User: The target is the gamma-glutamylcyclotransferase AIG2-like domain-containing protein from Ignicoccus.

Target sequence: MGVAYLFVYGTLMRGCPLHDALKEAGATFASLAVTADRHALYEVRSGNERYPAMLLGGGEHYVAGELYLIPEEGLDKLDVLEGVVEGEYKREKVRVKREDTGQVVEAYAYVIDPEFLEKLILEGRAKLVTSLEGDLVRWKC

Starting minibinder: EESLVDALEALIDEIERNRSDESKRWILFRIARRIQRRGSDEDPEYTQAIYEAVMDYLNGDRSQEALERAIDRLRDILREYRRDRRRRRDRDDQ

The two are predicted to dock like this:
């Protein structure tokens, strides 16, 4: 059984620092995509680095990103990379609209654990990403 | 609490226990992700050197020679870090 959709919206996207981890996990690009439901996207600061964290259902924005096809063993590798066991991020299903076809599909995405995000907010390390021109946000590397 | 470099030490040592280039590269991705997300300030020069060694390889030509150079750089960085950590412990115990 072995292939699923994966939606990425952060540092795994093309042109971002860790994009080649997707290739190493066996993922192939399918389409640009946008979440079909509203969520929150946070910017997390970590020293001189920053990365995005999407909180499911927690906000007023659609999140733009990229949709890939990935084998199940690739998801196992990404679980390790994304800190699922450590409780930092979770692999969840999200509805996304493919820009090439207009179809809404279910895809896995790595989203921040709400308790971990709360800790980052209390530490002053997380800030909501907003858009000046509407309800769509897109991470820029 | 431990330095981020102490936490990364186990991952860097794990590279040598892996035989395939694919497994070694995956550990390099894990190191980079850990640095991206944790951003330790305790030993920022060592953390930065480790990150640069990893990212030079990951953003470069990915040849076998480039992989071995990255691993050699990581070994050298850890060697210097361990010397400095030992020196710091000796001073603190006096």
């Amino acid at each position: 059984m072995g292939v699923a959709y994966l939606f990425v919206y952060g540092t795994l996207m093309r042109g971002c620092p860790l994009h080649d981890a997707l290739k190493e996990a066996g993922a192939t690009f399918a389409s640009l995509a946008v979440t079909a439901d509203r969520h929150a996207l946070y910017e997390v600061r970590s020293g001189n680095e920053r990365y995005p964290a999407m909180l499911l259902g927690g906000g007023e924005h659609y999140v733009a990103g990229e949709l890939y096809l990935i084998p199940e063993e690739g998801l196992d590798k990404l679980d390790v990379l994304e800190g699922v066991v450590e409780g930092e991020y979770k692999r969840e299903k999200v509805r996304v609209k493919r820009e090439d076809t207009g179809q809404v599909v279910e895809a896995y995405a790595y989203v921040i654990d709400p308790e971990f995000l709360e800790k980052l907010i209390l530490e002053g390390r997380a800030k909501l990403v907003t858009s000046l021109e509407g309800d769509l946000v897109r991470w820029k590397c | 609490e431990e330095s981020l470099v102490d936490a990364l030490e186990a991952l860097i040592d794990e590279i040598e226990r892996n035989r395939s280039d694919e497994s070694k590269r995956w550990i390099l991705f894990r190191i980079a992700r850990r640095i991206q997300r944790r951003g330790s300030d305790e030993d920022p020069e060592y953390t930065q050197a480790i990150y640069e060694a990893v990212m030079d390889y990951l953003n470069g030509d990915r040849s076998q020679e480039a992989l071995e150079r990255a691993i050699d750089r990581l070994r050298d960085i850890l060697r210097e870090y361990r010397r400095d950590r030992r020196r710091r412990r000796d001073r603190d115990d006096q």

Every structure and binding outcome here is computed, and none is measured.

In the first round, is E22A better, worse or the same for binding, with the starting design as the template?

Advisor: The same, by prediction, so the template stays. E22, in the binder's second helix, forms a salt bridge with target K77 but lies near the like-charged target E24. Alanine removes both the attraction and the repulsion.

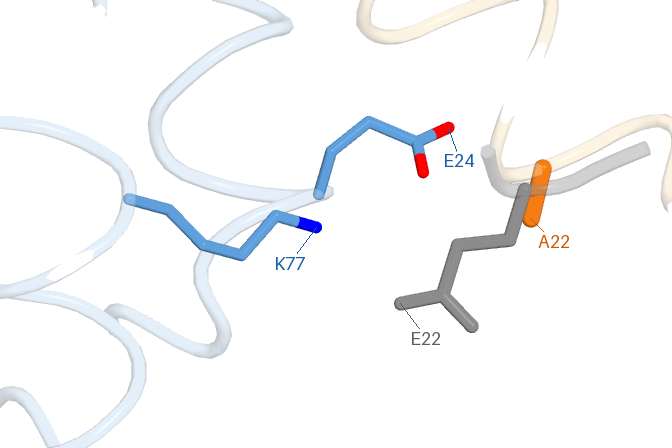
E22A beside target E24 and K77, with the old side chain gray, the new one orange and target residues blue. In every panel, a dashed line is a polar contact in that particular model; the discussion ignores those that don't recur across predictions.

User: With R25Q/W26Y/R30Q, would the binder hold on more firmly?

Advisor: No, far less firmly in the prediction, and the changes are dropped. In the second helix, R25 pairs with target E24, W26 rests against target A21, E24, K77, L78 and L81, and R30 against target V80. The variant has no reliable pose. A smaller ring may cover this partly hydrophobic patch poorly, but no change is isolated.

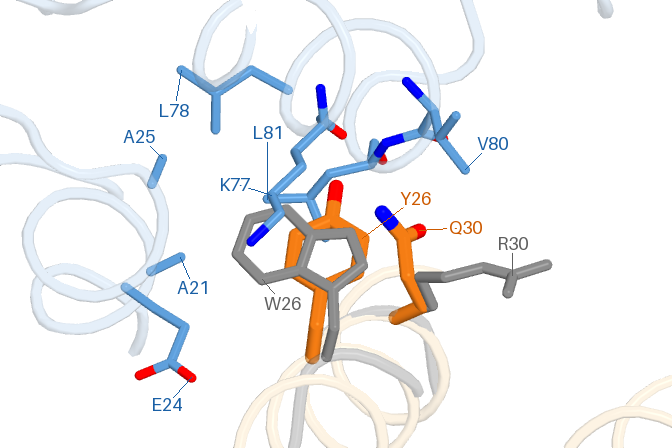
W26Y and R30Q overlaid on the earlier pose, near target A21, K77, V80 and L81.

User: Does D41P/P44A/I77T sacrifice binding strength?

Advisor: No, predicted strength improves, and this becomes the template. Positions 41 and 44 in the third helix and 77 in the fourth have no stable target contacts beforehand, and afterwards A44 only grazes target G47. Binder W26, R30 and Q36 gain packing on target A25, L81 and Y51, respectively. The benefit may be indirect, and no single change can be credited.

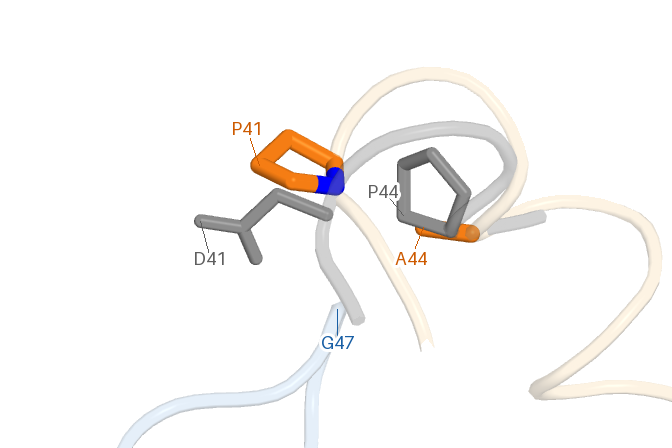
P44A and D41P near target G47, with the old binder overlaid on the new pose.

User: Does F29V/R34A/R37V outperform the template?

Advisor: No, it is predicted to underperform badly and is discarded. Along the second helix, F29 covers target D20, A21 and E24, R34 pairs with target E86, and R37 with target E82 and E88 while lying against aromatic rings. No convincing pose remains, perhaps because small side chains supply neither the reach nor the charge.

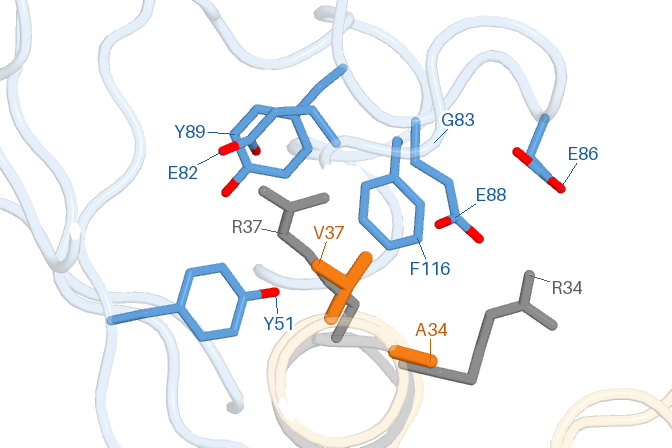
R37V and R34A with target Y51, E82, E86, E88 and Y89.

User: What's the likely effect of Q48S?

Advisor: Likely no real difference, so Q48 stays. This third-helix glutamine brushes target N48 and E49. Serine hydrogen-bonds to target N48, while binder R38 loses its salt bridge to target E88.

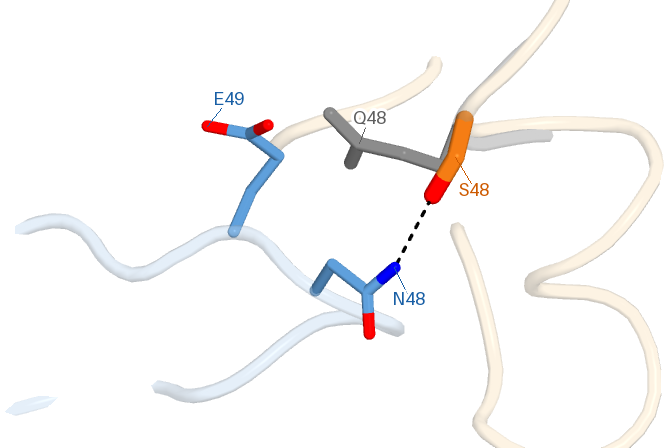
Q48S beside target N48 and E49.

User: Is F29N/R37E/Q48E better, worse or the same?

Advisor: Far worse, by prediction, with no dependable pose, so it is set aside. Asparagine replaces the F29 packing ring, and glutamates arrive where R37 meets target E82 and E88 and where Q48 skims target E49. Repulsion is plausible, though the changes cannot be separated.

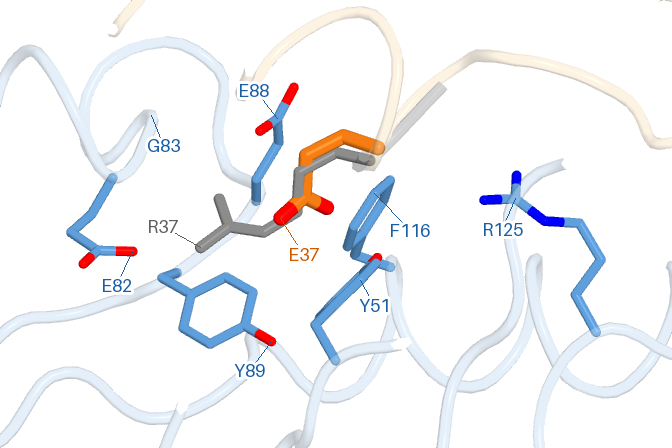
R37E overlaid on the earlier pose, near target E82, E88 and Y89.

User: Would R30V give a firmer hold?

Advisor: Yes, a firmer predicted hold, and it joins the template. Valine packs against target V80 and L81 as arginine does, and a compact, uncharged side chain probably suits these hydrophobic helix residues better. Binder W26 also gains a hydrogen bond to the target K77 backbone, and binder A32 and R33 reach target L18 and L12, though R37 loses its salt bridge to target E88.

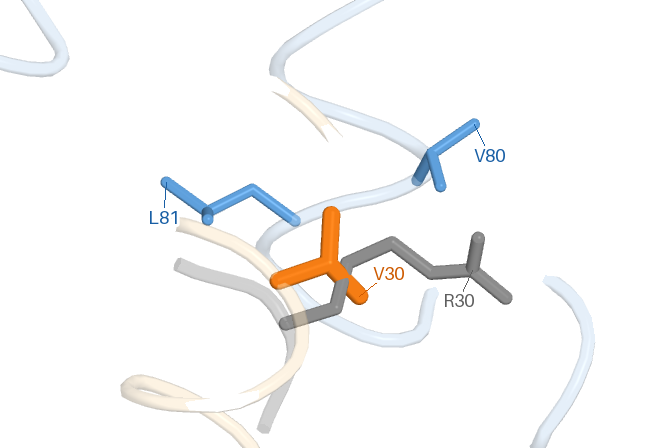
R30V against target V80 and L81.

User: Does Y51K in the binder cost binding strength?

Advisor: No, predicted strength is preserved, and the template stands. The third-helix tyrosine only grazes target P17 and L18. Lysine instead forms a salt bridge with target E49, with no evident net benefit.

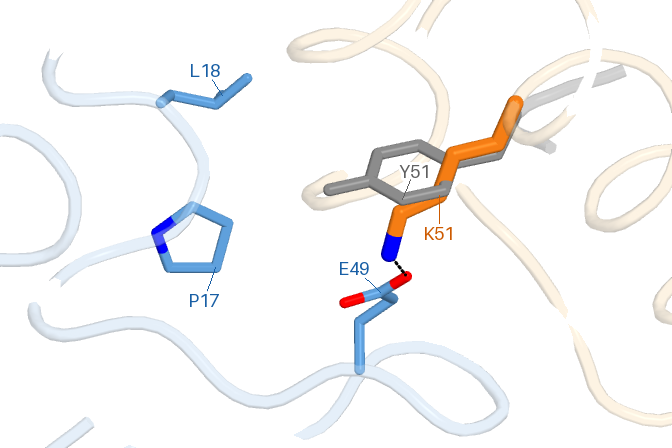
Binder Y51K near target P17, L18 and E49.

User: Does Q48S outperform the template now that it carries V30?

Advisor: No, they are predicted to perform alike, and Q48 stays. Glutamine brushes target E49 and serine makes no lasting contact, suggesting a peripheral position.

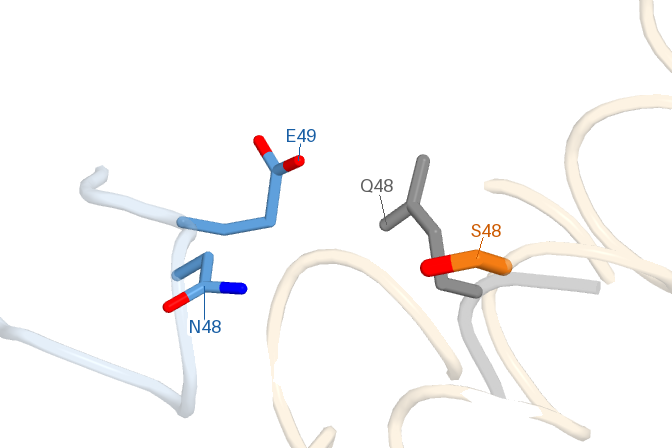
Q48S near target N48 and E49.

User: What should I expect from G39S?

Advisor: Likely no real shift, so it is not kept. G39, in the loop after the second helix, makes backbone hydrogen bonds to target S46 and G47, and serine retains them.

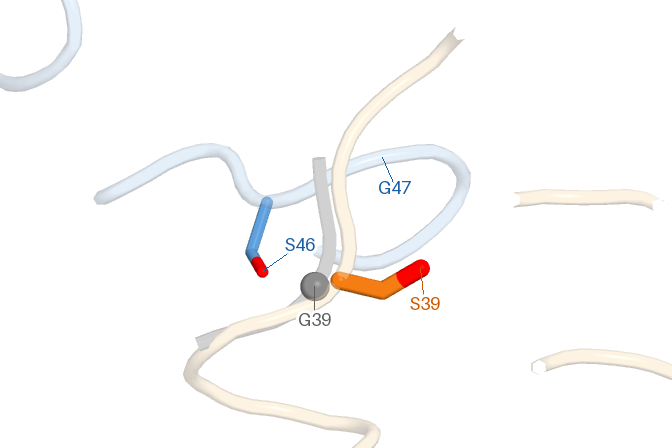
G39S beside target S46 and G47.

User: On the current template, is E22A better, worse or the same?

Advisor: The same, by prediction, so E22 stays. Alanine gives up the salt bridge to target K77 and just brushes target E24, so that pairing appears dispensable.

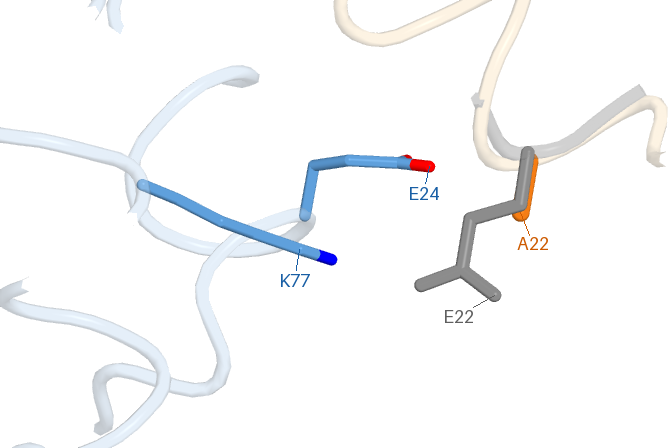
E22A with target E24 and K77.

User: Would R37S make the binder hold more firmly?

Advisor: No, about as firmly in the model, and R37 stays. Arginine pairs with target E82 and lies against target Y51 and Y89. Serine instead hydrogen-bonds to target E88 and touches target F116. Binder R33 takes over the tyrosine contacts, which may compensate.

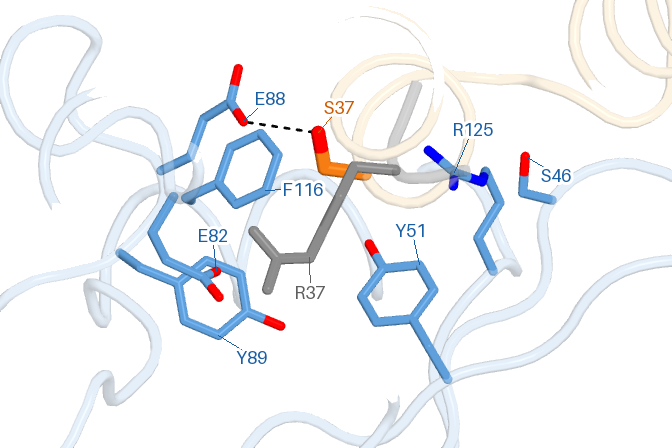
R37S among target Y51, E82, E88, Y89 and F116.

User: Does G39P sacrifice binding strength?

Advisor: No, computed strength holds, and the template is unchanged. Proline, which lacks a backbone NH, loses the hydrogen bonds to target S46 and G47 but packs against target R125, possibly an even trade.

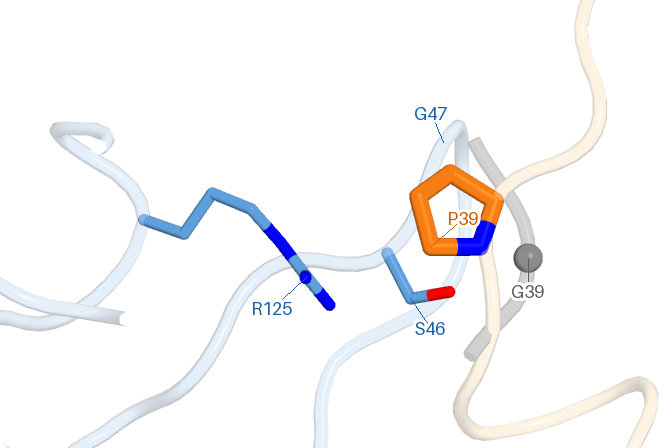
G39P near target S46, G47 and R125.

User: Does V30P outperform the template?

Advisor: No, it is predicted to do far worse, and V30 stays. Valine sits against target V80 and L81, whereas the proline variant finds no reliable pose. Proline probably disrupts the middle of the main binding helix.

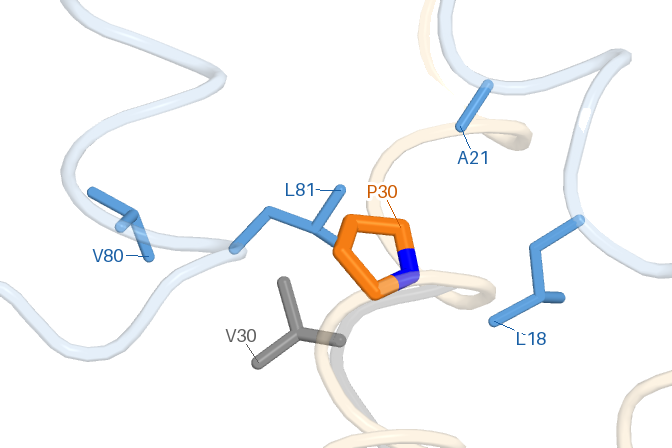
V30P overlaid on the earlier pose, near target V80 and L81.

User: What's the likely effect of R34H?

Advisor: Likely a loss in binding, so R34 stays. Arginine hydrogen-bonds to the backbone of target V80 and L81 and pairs with target E86. Histidine, shorter and mostly neutral, keeps no stable contact, suggesting that reach and charge matter here.

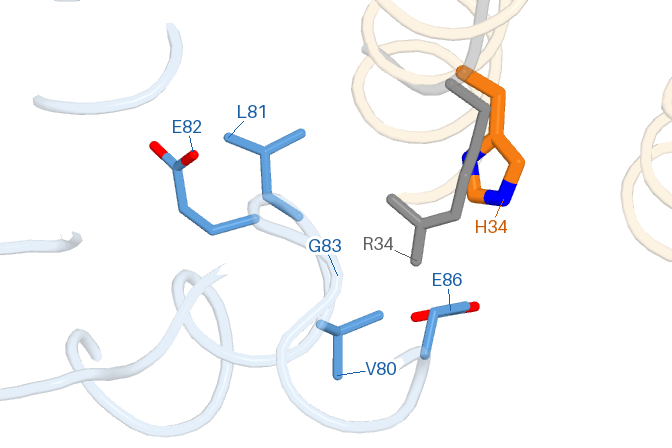
R34H near target V80, L81 and E86.

User: Is E22L/F29E/I35L better, worse or the same?

Advisor: Far worse, by prediction, and it is dropped. L22 loses the salt bridge to target K77, and second-helix position 35 only skims target S46 either way. E29 still touches target A21 but puts negative charge by target E24, which also loses its salt bridge with binder R25. F29E is the likeliest cause, though it is not isolated.

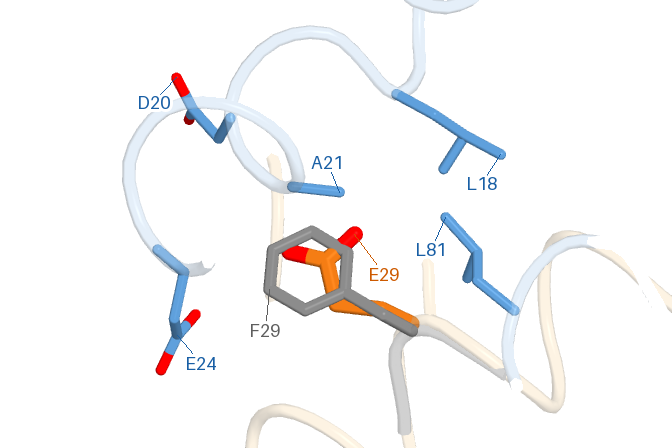
F29E facing target D20, A21 and E24.

User: With R25A/R33K/R37L, would the hold be firmer?

Advisor: No, the predicted hold is far weaker, so the template stays. R33 hydrogen-bonds to target T11, pairs with target E82 and packs on target L12, L18 and L81, of which lysine keeps only L18. A25 loses target E24, L37 makes only glancing contacts, and the pose shifts. Removing these arginines together may leave too little to position the helix.

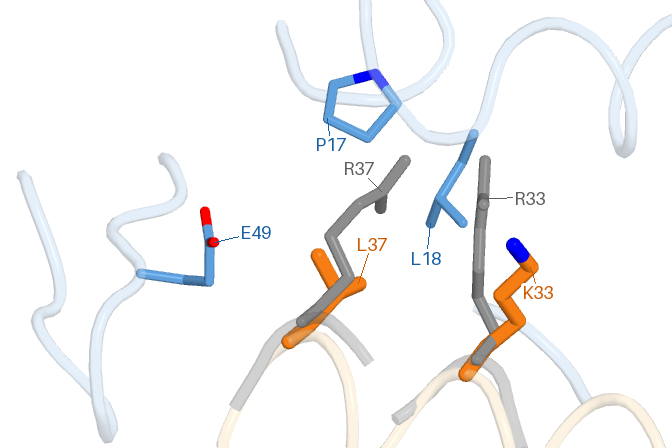
R37L and R33K near target P17, L18 and E49, with the old binder overlaid on the new pose.

User: Does R33H/R37Q/R38M sacrifice binding strength?

Advisor: Yes, predicted strength falls sharply, and the changes are discarded. H33 and Q37 hydrogen-bond to target E82 or its backbone, but the salt bridges are gone. M38, at the helix end, loses the salt bridge to target E88. Neutral side chains seem a poor match for this acidic patch, although their separate effects are unknown.

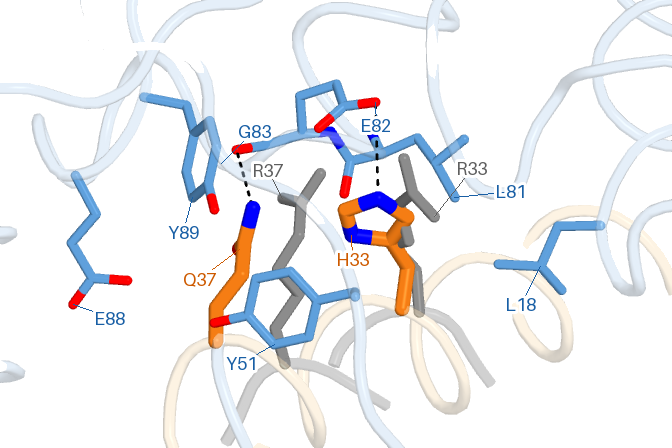
R37Q and R33H near target L81, E82 and Y89.

User: Does W26V outperform the template?

Advisor: No, it is predicted to underperform greatly, and W26 stays. Tryptophan spans the target helices carrying A21 and L81. With valine, the binder adopts a different pose, placing V26 against target A40 and Y42. The large ring appears to anchor the original arrangement.

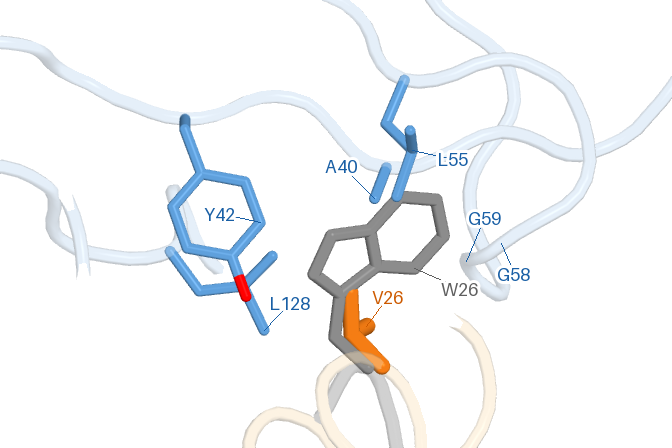
W26V near target A40 and Y42, with the old binder overlaid on the new pose.

User: Which design is best overall, and what does this target want?

Advisor: The best carries R30V/D41P/P44A/I77T, and is predicted to bind far better than the start.

Final sequence: EESLVDALEALIDEIERNRSDESKRWILFVIARRIQRRGSPEDAEYTQAIYEAVMDYLNGDRSQEALERAIDRLRDTLREYRRDRRRRRDRDDQ

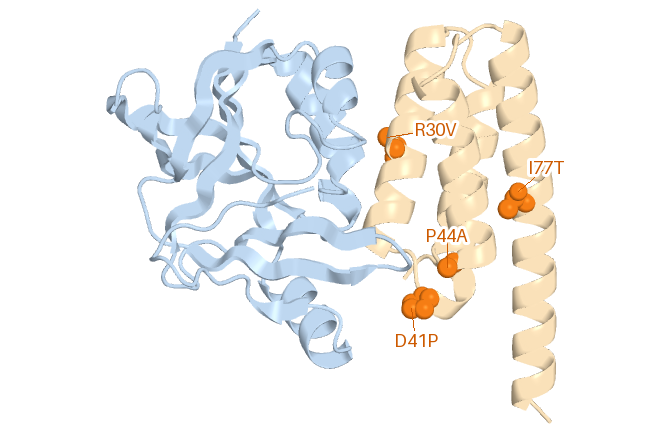
The final complex, with the target pale blue, the binder pale orange and side chains that differ from the start as orange spheres.

The predictions favor an intact second helix carrying the interface. It needs a large aromatic, W26, across target A21, A25, L78 and L81, and benefits from compact, hydrophobic V30 against target V80 and L81. R34 supplies a long, positive side chain for target E86 and the nearby backbone. F29 over target A21 and R33 at target E82 also look worth keeping, though they are only changed alongside other residues.

Binder positions 22, 39, 48 and 51 tolerate the substitutions tried, and position 37 accepts serine with R33 present. The predictions argue against shrinking W26, putting proline at position 30, placing acidic residues opposite the target's glutamates, or removing several interface arginines at once.